Engineer: How does a nanobody hold on to a helix that mixes greasy side chains with long, charged ones? That is the problem at this site on the FDX-ACB domain of the chloroplastic phenylalanine--tRNA ligase beta subunit from Gracilaria tenuistipitata var. liui.

The target sequence is: SSYPSLTRDISLTVKNSCTISFIKARILSYENNLIESIEVFNYYKDKSINAFYNVGLRIVYRAHNRTLNYSDINRIDQEIDDLLNEYKL

The starting nanobody is: DVQLVESGGGLVQAGGSLRLSCAASGFTFSDYIMAWGRQAPGKGREWVSGISAGRDLTAYASSVKGRFTISRDNAKNTLYLQMNNLKPEDTALYYCAKFEGEFSFSFYWGQGTQVTVSS

The two are predicted to dock like this:
């Protein structure tokens, strides 16, 4: 697509039982053809703490037929935050 | 040569149950997140449920939570969906899916098996 993308960064503290790959698959499964990619931009796990890790995800949105603005994606962002609640600490 | 072959669909009355199976080949099944999706007539495909590789983490769409159960048998390369208390709105073509992960941010979909729930 020649249209510009929008990005949103989210930071999560995540239970060790939940992989980054599963989080990505869960976000993609939310029916939204506007999500182009999800990139890990930060990761931290303290080896002495076996309960959780920290991850930063960059969600890249792009439409094939128009330029997006933040109002176009705000509801999608909230739904993504809500669906991830069961994996967070 | 990835193949996903769904089976177990059919006609059932509302309140009934079905168990779908997906036979997987052409990849190391136990390494991949697997999922079920469905497409009702005249509608887009929606995700139904997902299950992690090797960790048994599961997730469900809100419309099916409590009624459907996803499972997998890694020794048999088979994904399952147990569907209980079926409703007419569950009528759809049900697809098995493999999450492509780091190489392609997408799902690979099978051909589907039809589930029809009569009232």
């Amino acid at each position: 697509s020649s249209y510009p993308s929008l990005t949103r960064d989210i930071s999560l503290t995540v239970k060790n039982s939940c992989t980054i790959s599963f989080i990505k698959a869960r976000i993609l499964s939310y029916e939204n053809n506007l999500i182009e990619s999800i990139e890990v931009f930060n990761y931290y796990k303290d080896k002495s703490i076996n309960a959780f890790y920290n991850v930063g995800l960059r969600i890249v949105y792009r439409a094939h037929n128009r330029t997006l603005n933040y109002s176009d994606i705000n509801r999608i962002d909230q739904e993504i935050d809500d669906l991830l609640n069961e994996y967070k600490l | 040569d990835v193949q996903l072959v769904e089976s177990g669909g059919g006609l059932v009355q509302a309140g009934g149950s079905l168990r779908l199976s997906c036979a997987a080949s052409g990849f190391t099944f136990s390494d991949y997140i697997m999922a079920w999706g469905r497409q009702a007539p005249g509608k887009g495909r929606e995700w139904v449920s997902g299950i992690s590789a090797g960790r048994d983490l599961t997730a469900y769409a809100s419309s099916v939570k409590g009624r459907f159960t996803i499972s997998r048998d890694n020794a048999k390369n088979t994904l399952y969906l147990q569907m209980n208390n079926l409703k007419p709105e569950d009528t759809a073509l049900y697809y098995c899916a493999k999450f492509e992960g780091e190489f392609s941010f997408s799902f690979y979909w099978g051909q589907g098996t039809q589930v029809t729930v009569s009232s």

Analyst: All structures and binding effects here come from computation rather than measurement. Numbering is sequential along each chain, with no antibody scheme. At the start, binder Ile33 in CDR1 and Ser52, Leu57 and Ala59 in CDR2 gather around target Phe22. In CDR3, Phe99, Phe105 and Phe107 share target Leu28. Framework Trp47 rests on target Arg26 and Ser29, and framework Lys65 pairs with target Glu86. Each step modifies the parent, meaning the best design so far.

Engineer: What does Ile33→Leu do in CDR1?

Analyst: It is predicted to impair binding. Ile33 lies against target Ser21, Phe22 and Ala25, and the variant has no reliable placement. Moving the side chain's branch may spoil the fit in this parent.

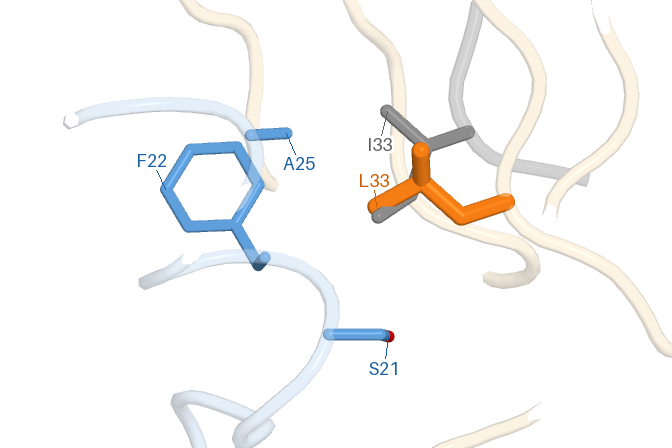
Ile33→Leu is shown with the old side chain in gray, the new one in orange, and target Ser21, Phe22 and Ala25 in blue. These views use one predicted model apiece and draw its polar contacts as dashes; the text counts only contacts that most of the models share.

Engineer: And Arg55→Asn + Phe105→Leu + Phe107→Ile?

Analyst: The predicted effect is negative. Arg55 in CDR2 has no steady partner, but Phe105 covers target Leu28, Ser37 and Ile38, and Phe107 meets target Ala25 and Leu28. The variant's pose is uncertain. Lost aromatic surface is a plausible cause, though no mutation is isolated.

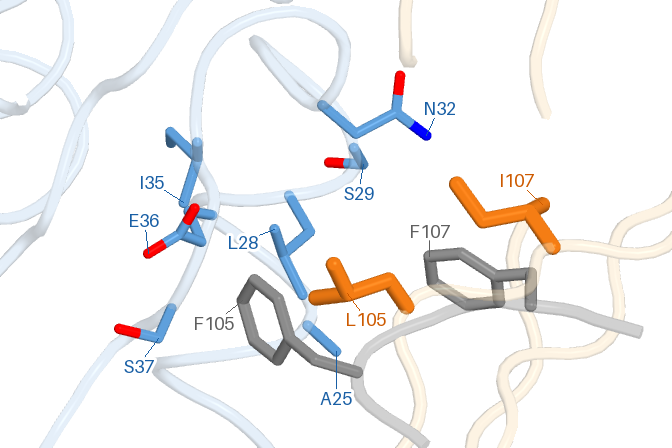
Phe105→Leu + Phe107→Ile appear with target Ala25, Leu28 and Ser37.

Engineer: What about Leu57→Phe in CDR2?

Analyst: This is predicted to improve binding, and it becomes the parent. Leucine touches target Cys18 and Phe22; the ring keeps both and reaches Ser17 and Tyr87, probably because it is broader. Binder Ala59 also gains target Tyr87, while binder Ser52 loses its packing against Phe22.

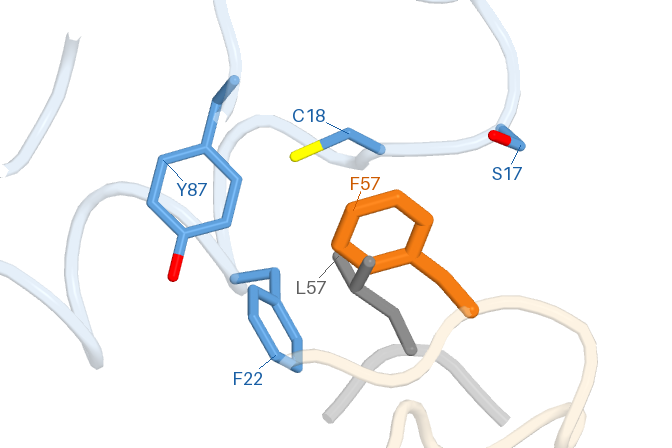
Leu57→Phe is drawn among target Ser17, Cys18, Phe22 and Tyr87.

Engineer: How does nearby Ala59→Thr fare?

Analyst: The predicted effect is strongly negative. Alanine's methyl sits against target Phe22 and Tyr87, where a branched, partly polar side chain may not fit. No dependable pose emerges.

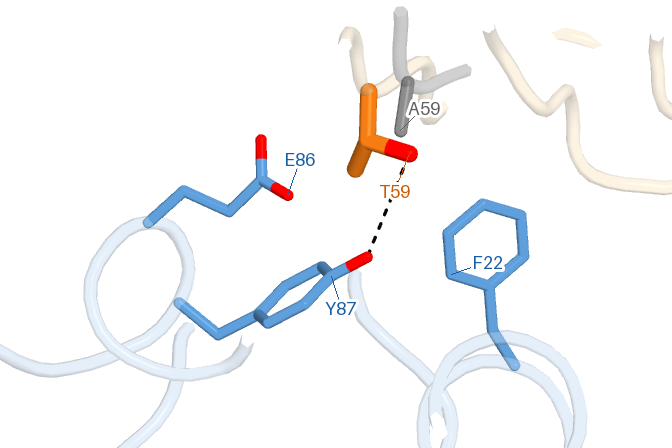
Ala59→Thr is shown beside target Phe22, Glu86 and Tyr87.

Engineer: What happens with Phe57→Trp?

Analyst: It is predicted to impair binding severely. Phe57 fits among target Ser17, Cys18, Phe22 and Tyr87, while the variant cannot be placed with confidence. Indole may be too bulky, so aromatic character alone seems insufficient.

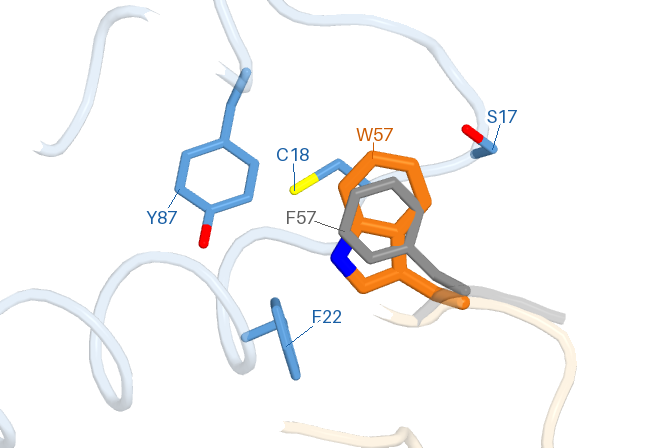
Phe57→Trp appears with target Ser17, Cys18, Phe22 and Tyr87.

Engineer: And Ile33→Leu + Phe99→Asn?

Analyst: The predicted effect is large and negative. In this parent, CDR3's Phe99 covers target Ala25 and Leu28, nonpolar partners that an amide probably suits poorly. The variant has no settled pose, and disturbing Ile33 beside target Phe22 may contribute.

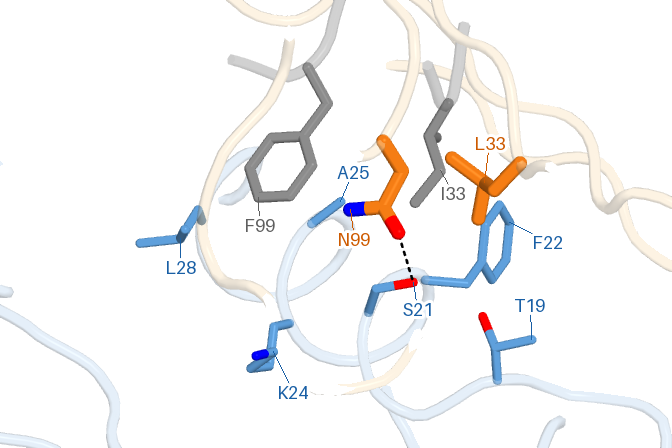
Ile33→Leu + Phe99→Asn are drawn near target Phe22, Ala25 and Leu28.

Engineer: What does Phe57→Lys give?

Analyst: A strongly negative predicted effect. The ring against target Cys18, Phe22 and Tyr87 becomes a flexible, charged chain, which is presumably costly to bury there. Its new contacts are uncertain.

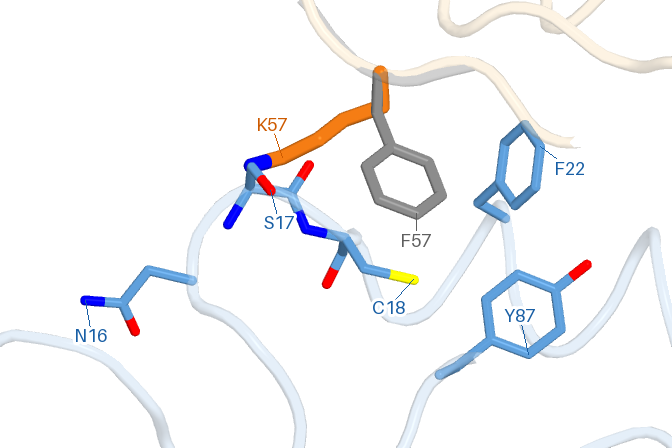
Phe57→Lys is laid onto the parent's pose near target Cys18, Phe22 and Tyr87.

Engineer: How about Phe57→Ser + Phe99→Asp + Phe103→Leu?

Analyst: Together they are predicted to impair binding greatly, leaving no trustworthy pose. Small polar groups replace the rings on target Phe22 and Leu28, probably weakening both patches. CDR3's Phe103 has no consistent contact in the parent, but its share cannot be separated.

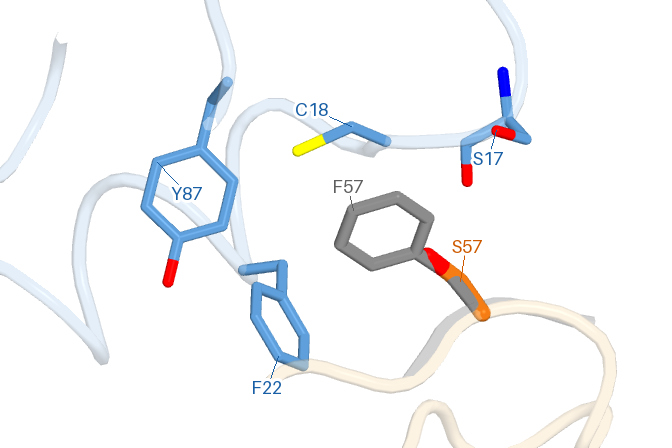
Phe57→Ser is overlaid on the parent's pose with target Ser17, Cys18, Phe22 and Tyr87.

Engineer: What of Ile51→Met in CDR2?

Analyst: The predicted effect is neutral, and the parent keeps Ile51. Either side chain only grazes target Phe22, so there seems little to gain or lose.

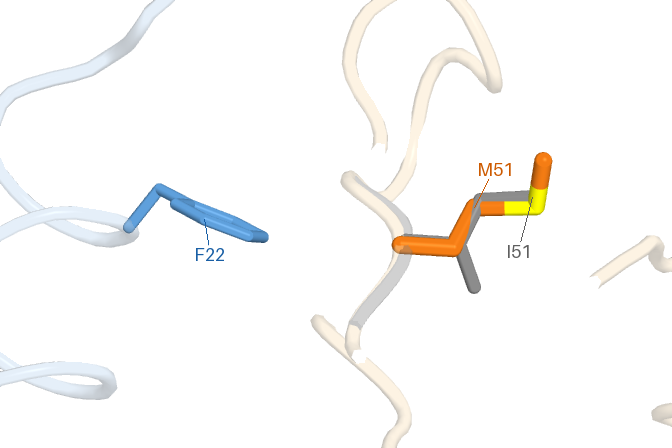
Ile51→Met is shown with target Phe22.

Engineer: And Phe57→Lys + Phe99→Arg + Phe107→Pro?

Analyst: This step is predicted to impair binding sharply. It removes rings from target Phe22, Ala25 and Leu28, and no convincing pose remains. Charges probably suit those surfaces badly, and proline may distort CDR3. Lys57 is already very damaging alone.

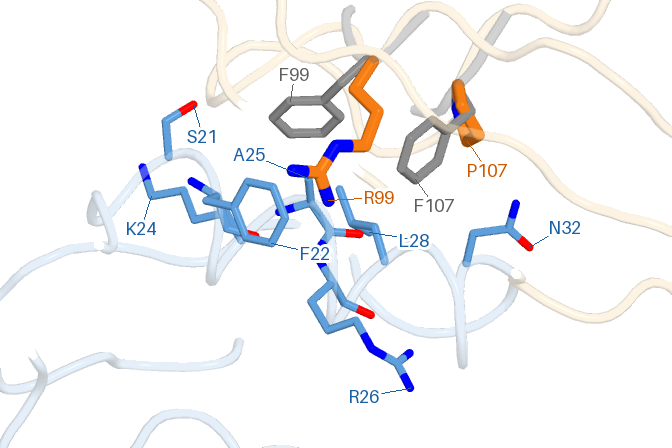
Phe99→Arg + Phe107→Pro are laid onto the parent's pose beside target Lys24, Ala25 and Leu28.

Engineer: What comes of Ile33→Leu + Arg55→Gly + Gly101→Asp?

Analyst: The predicted effect is positive, and all three carry forward. In CDR3, Asp101 forms a salt bridge with target Lys24, where glycine has no steady contact. Leu33 keeps target Phe22 and Ala25 but loses Ser21, and position 55 has no regular partner either way. Since Leu33 alone is unfavorable in the starting design, the charge pair is an appealing explanation, but glycine's flexibility or the changed parent could matter too.

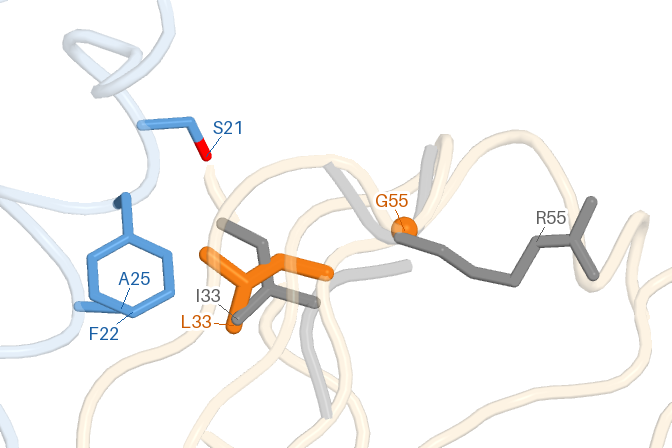
Ile33→Leu + Arg55→Gly appear with target Ser21, Phe22 and Ala25.

Engineer: What does Gly50→Met do in CDR2?

Analyst: It is predicted to impair binding heavily. Glycine only brushes target Phe22, whereas methionine presses on Phe22, Ala25 and Arg26, and the pose shifts. Binder Ser52 gains Phe22, but Ala59 trades target Phe22 and Tyr87 for Arg26, and Phe99 loses target Lys24. The added bulk seems to make its contacts by displacing its neighbors.

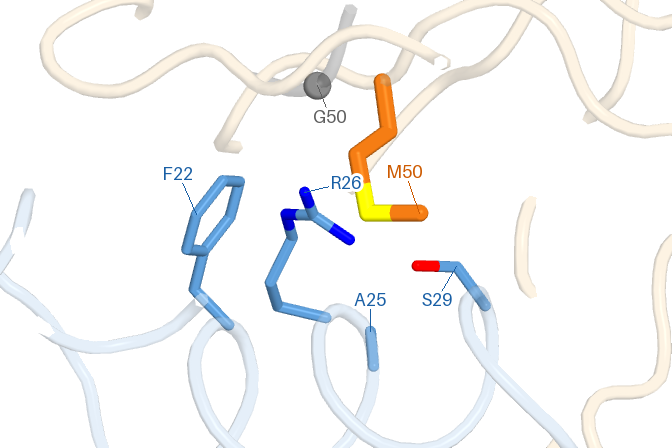
Gly50→Met is drawn with target Phe22, Ala25, Arg26 and Ser29.

Engineer: And Ser52→Thr + Ser106→Gly?

Analyst: The pair is predicted to improve binding and joins the parent. Thr52 rests on target Phe22, which serine hardly reaches. Position 106 in CDR3 only skims target Leu28 before and after, and binder Phe105 loses a contact with target Ile35. Threonine's extra methyl may fill a small gap, though glycine could also help by relaxing the loop.

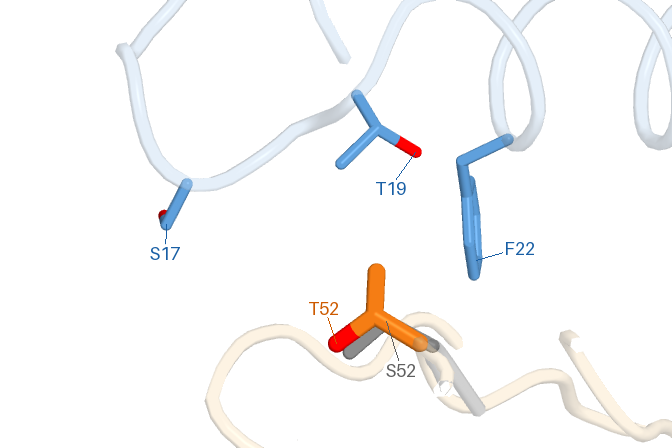
Ser52→Thr is shown near target Ser17, Thr19 and Phe22.

Engineer: How does Phe99→Asp + Phe107→Leu compare?

Analyst: Its predicted effect is strongly negative. Both rings cover target Ala25 and Leu28, with Phe99 also reaching Lys24 and Phe107 reaching Ser29. A carboxylate and a smaller hydrophobe probably cannot replace that cover, and the variant's placement is unresolved.

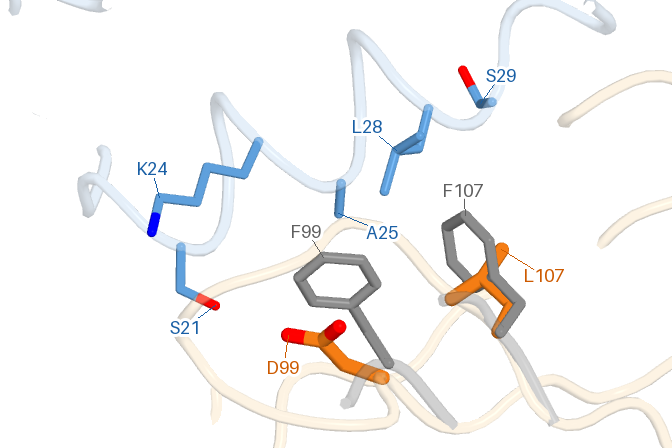
Phe99→Asp + Phe107→Leu are overlaid on the parent's pose with target Lys24, Ala25, Leu28 and Ser29.

Engineer: What about Phe57→Arg?

Analyst: Arginine is predicted to impair binding severely, with no clear pose. As with lysine, a charge seems ill suited to the ring's place against target Cys18, Phe22 and Tyr87.

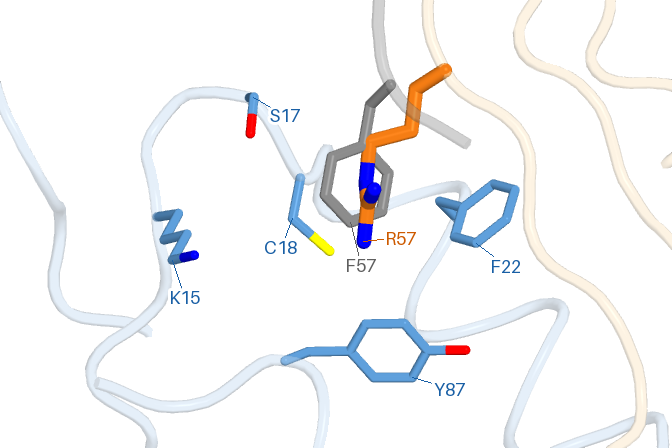
Phe57→Arg appears among target Lys15, Cys18, Phe22 and Tyr87.

Engineer: And Asp101→Tyr + Phe105→Tyr?

Analyst: Here the predicted effect is negative. The salt bridge to target Lys24 disappears, and Tyr101 scarcely reaches target Ser21. Tyr105 retains target Leu28, Ser37 and Ile38, but binder Phe107 loses Leu28. The missing charge pair may be responsible, though the added hydroxyl at 105 cannot be cleared.

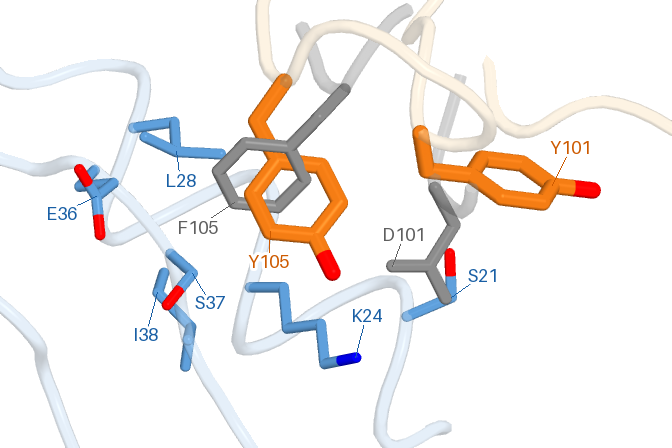
Asp101→Tyr + Phe105→Tyr are drawn with target Ser21, Lys24, Leu28, Ser37 and Ile38.

Engineer: What follows from Phe99→Asn + Phe105→Val?

Analyst: They are predicted to impair binding greatly. Phe99 lies along the target helix, and Phe105 spans from its Leu28 to strand residues Ser37 and Ile38. The shorter replacements probably cannot cover that surface, although there is no reliable pose to show it.

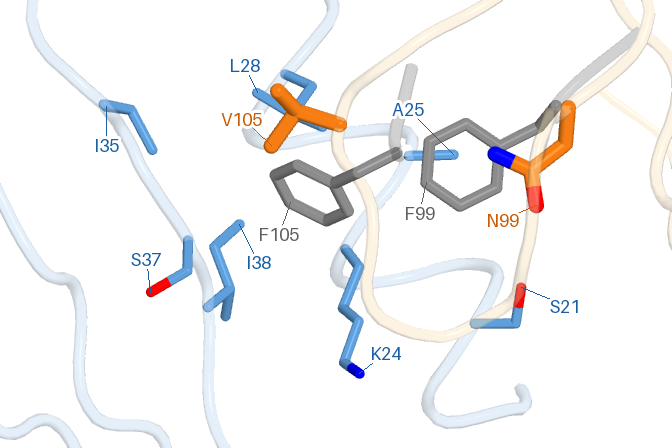
Phe99→Asn + Phe105→Val are laid onto the parent's pose near target Ala25, Leu28, Ser37 and Ile38.

Engineer: How about Leu33→Ile + Phe99→Arg + Asp101→Ser?

Analyst: The predicted effect is very negative, and the docking is uncertain. Target Lys24 loses its acidic partner while a positive charge replaces the ring beside it, which may cause repulsion. The part played by restoring Ile33, next to target Phe22 and Ala25, is unknown.

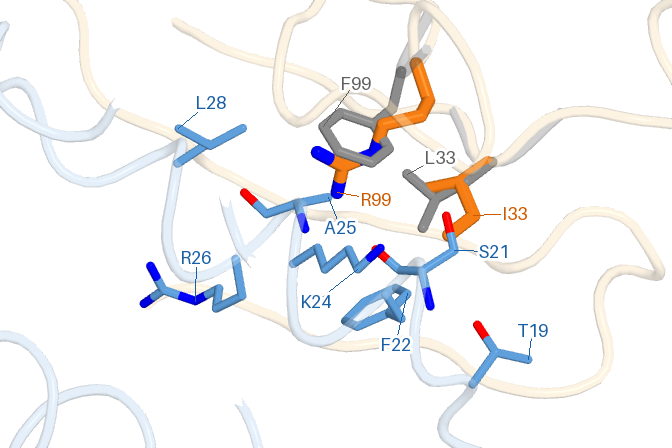
Leu33→Ile + Phe99→Arg are overlaid on the parent's pose with target Phe22, Lys24, Ala25 and Leu28.

Engineer: What does Phe57→Leu do?

Analyst: It is predicted to improve binding, and it is kept. Leucine holds target Cys18 and Phe22 but gives up Ser17 and Tyr87, and the pose shifts. Binder Leu33 gains target Ser21, and Ala59 loses Tyr87. Framework Trp47 moves from target Arg26 and Ser29 to Leu28, adding a backbone hydrogen bond to Asn32. This reverses an earlier favorable mutation, so the preferred size at 57 appears to depend on the surrounding binder residues, which have since changed.

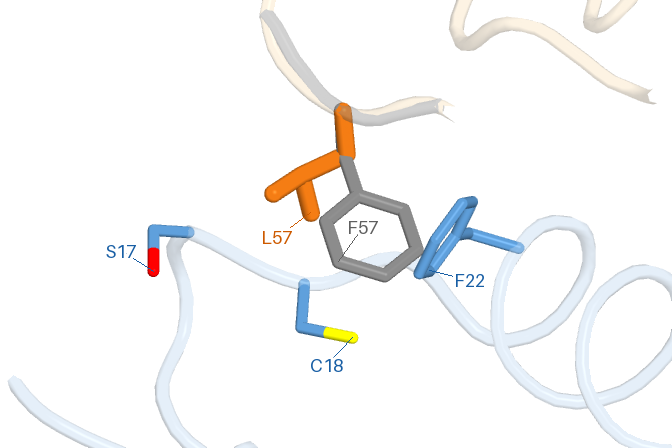
Phe57→Leu is shown with target Ser17, Cys18 and Phe22, the earlier binder laid onto the variant's pose.

Engineer: Which design comes out best overall?

Analyst: The one from that step, which is predicted to bind far better than the start. It carries Ile33→Leu + Ser52→Thr + Arg55→Gly + Gly101→Asp + Ser106→Gly.

Its sequence is: DVQLVESGGGLVQAGGSLRLSCAASGFTFSDYLMAWGRQAPGKGREWVSGITAGGDLTAYASSVKGRFTISRDNAKNTLYLQMNNLKPEDTALYYCAKFEDEFSFGFYWGQGTQVTVSS

Its interface is modelled with confidence. Binder Leu33, Thr52, Leu57 and Ala59 surround target Phe22, while Trp47, Phe99, Phe105 and Phe107 converge on target Leu28. Binder Glu102 hydrogen bonds to the backbone of target Ile20 and Ser21, and Phe103 lies against target Ile20, Val40 and Tyr43. Target Lys24 makes backbone hydrogen bonds with binder Glu102 and Ser104. The Asp101 salt bridge does not appear among this model's contacts.

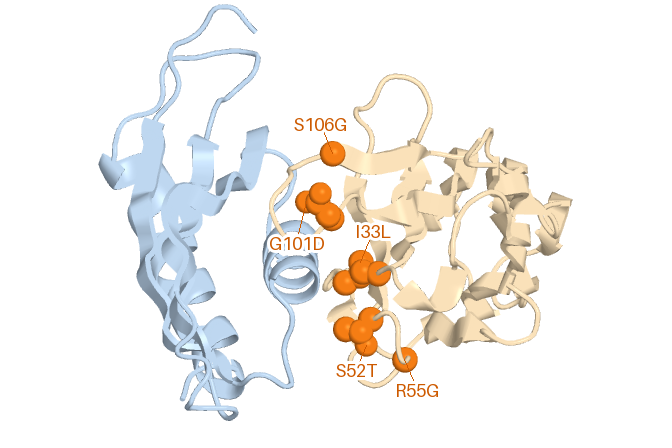
The whole complex shows the target in pale blue and the binder in pale orange, with side chains that differ from the start as orange spheres.

Engineer: So what does this target want from a binder?

Analyst: The predictions favor two hydrophobic clusters. Around target Phe22, they favor closely fitted binder side chains: leucine or isoleucine at 33 and leucine or phenylalanine at 57, each depending on context, with small Gly50 and Ala59. Threonine at 52 is favored in combination with Gly106. Around target Leu28, they favor phenylalanines at 99, 105 and 107, although that evidence comes entirely from combined mutations. Beside these clusters, polar CDR3 groups meet target Ser21 and Lys24, and an acid at 101 may help.

The predictions argue against charge or tryptophan at 57, extra bulk at 50 or 59, and trading those CDR3 rings for small or charged residues. They reward fit over added contact, so a side chain is worth reconsidering whenever its neighbors change.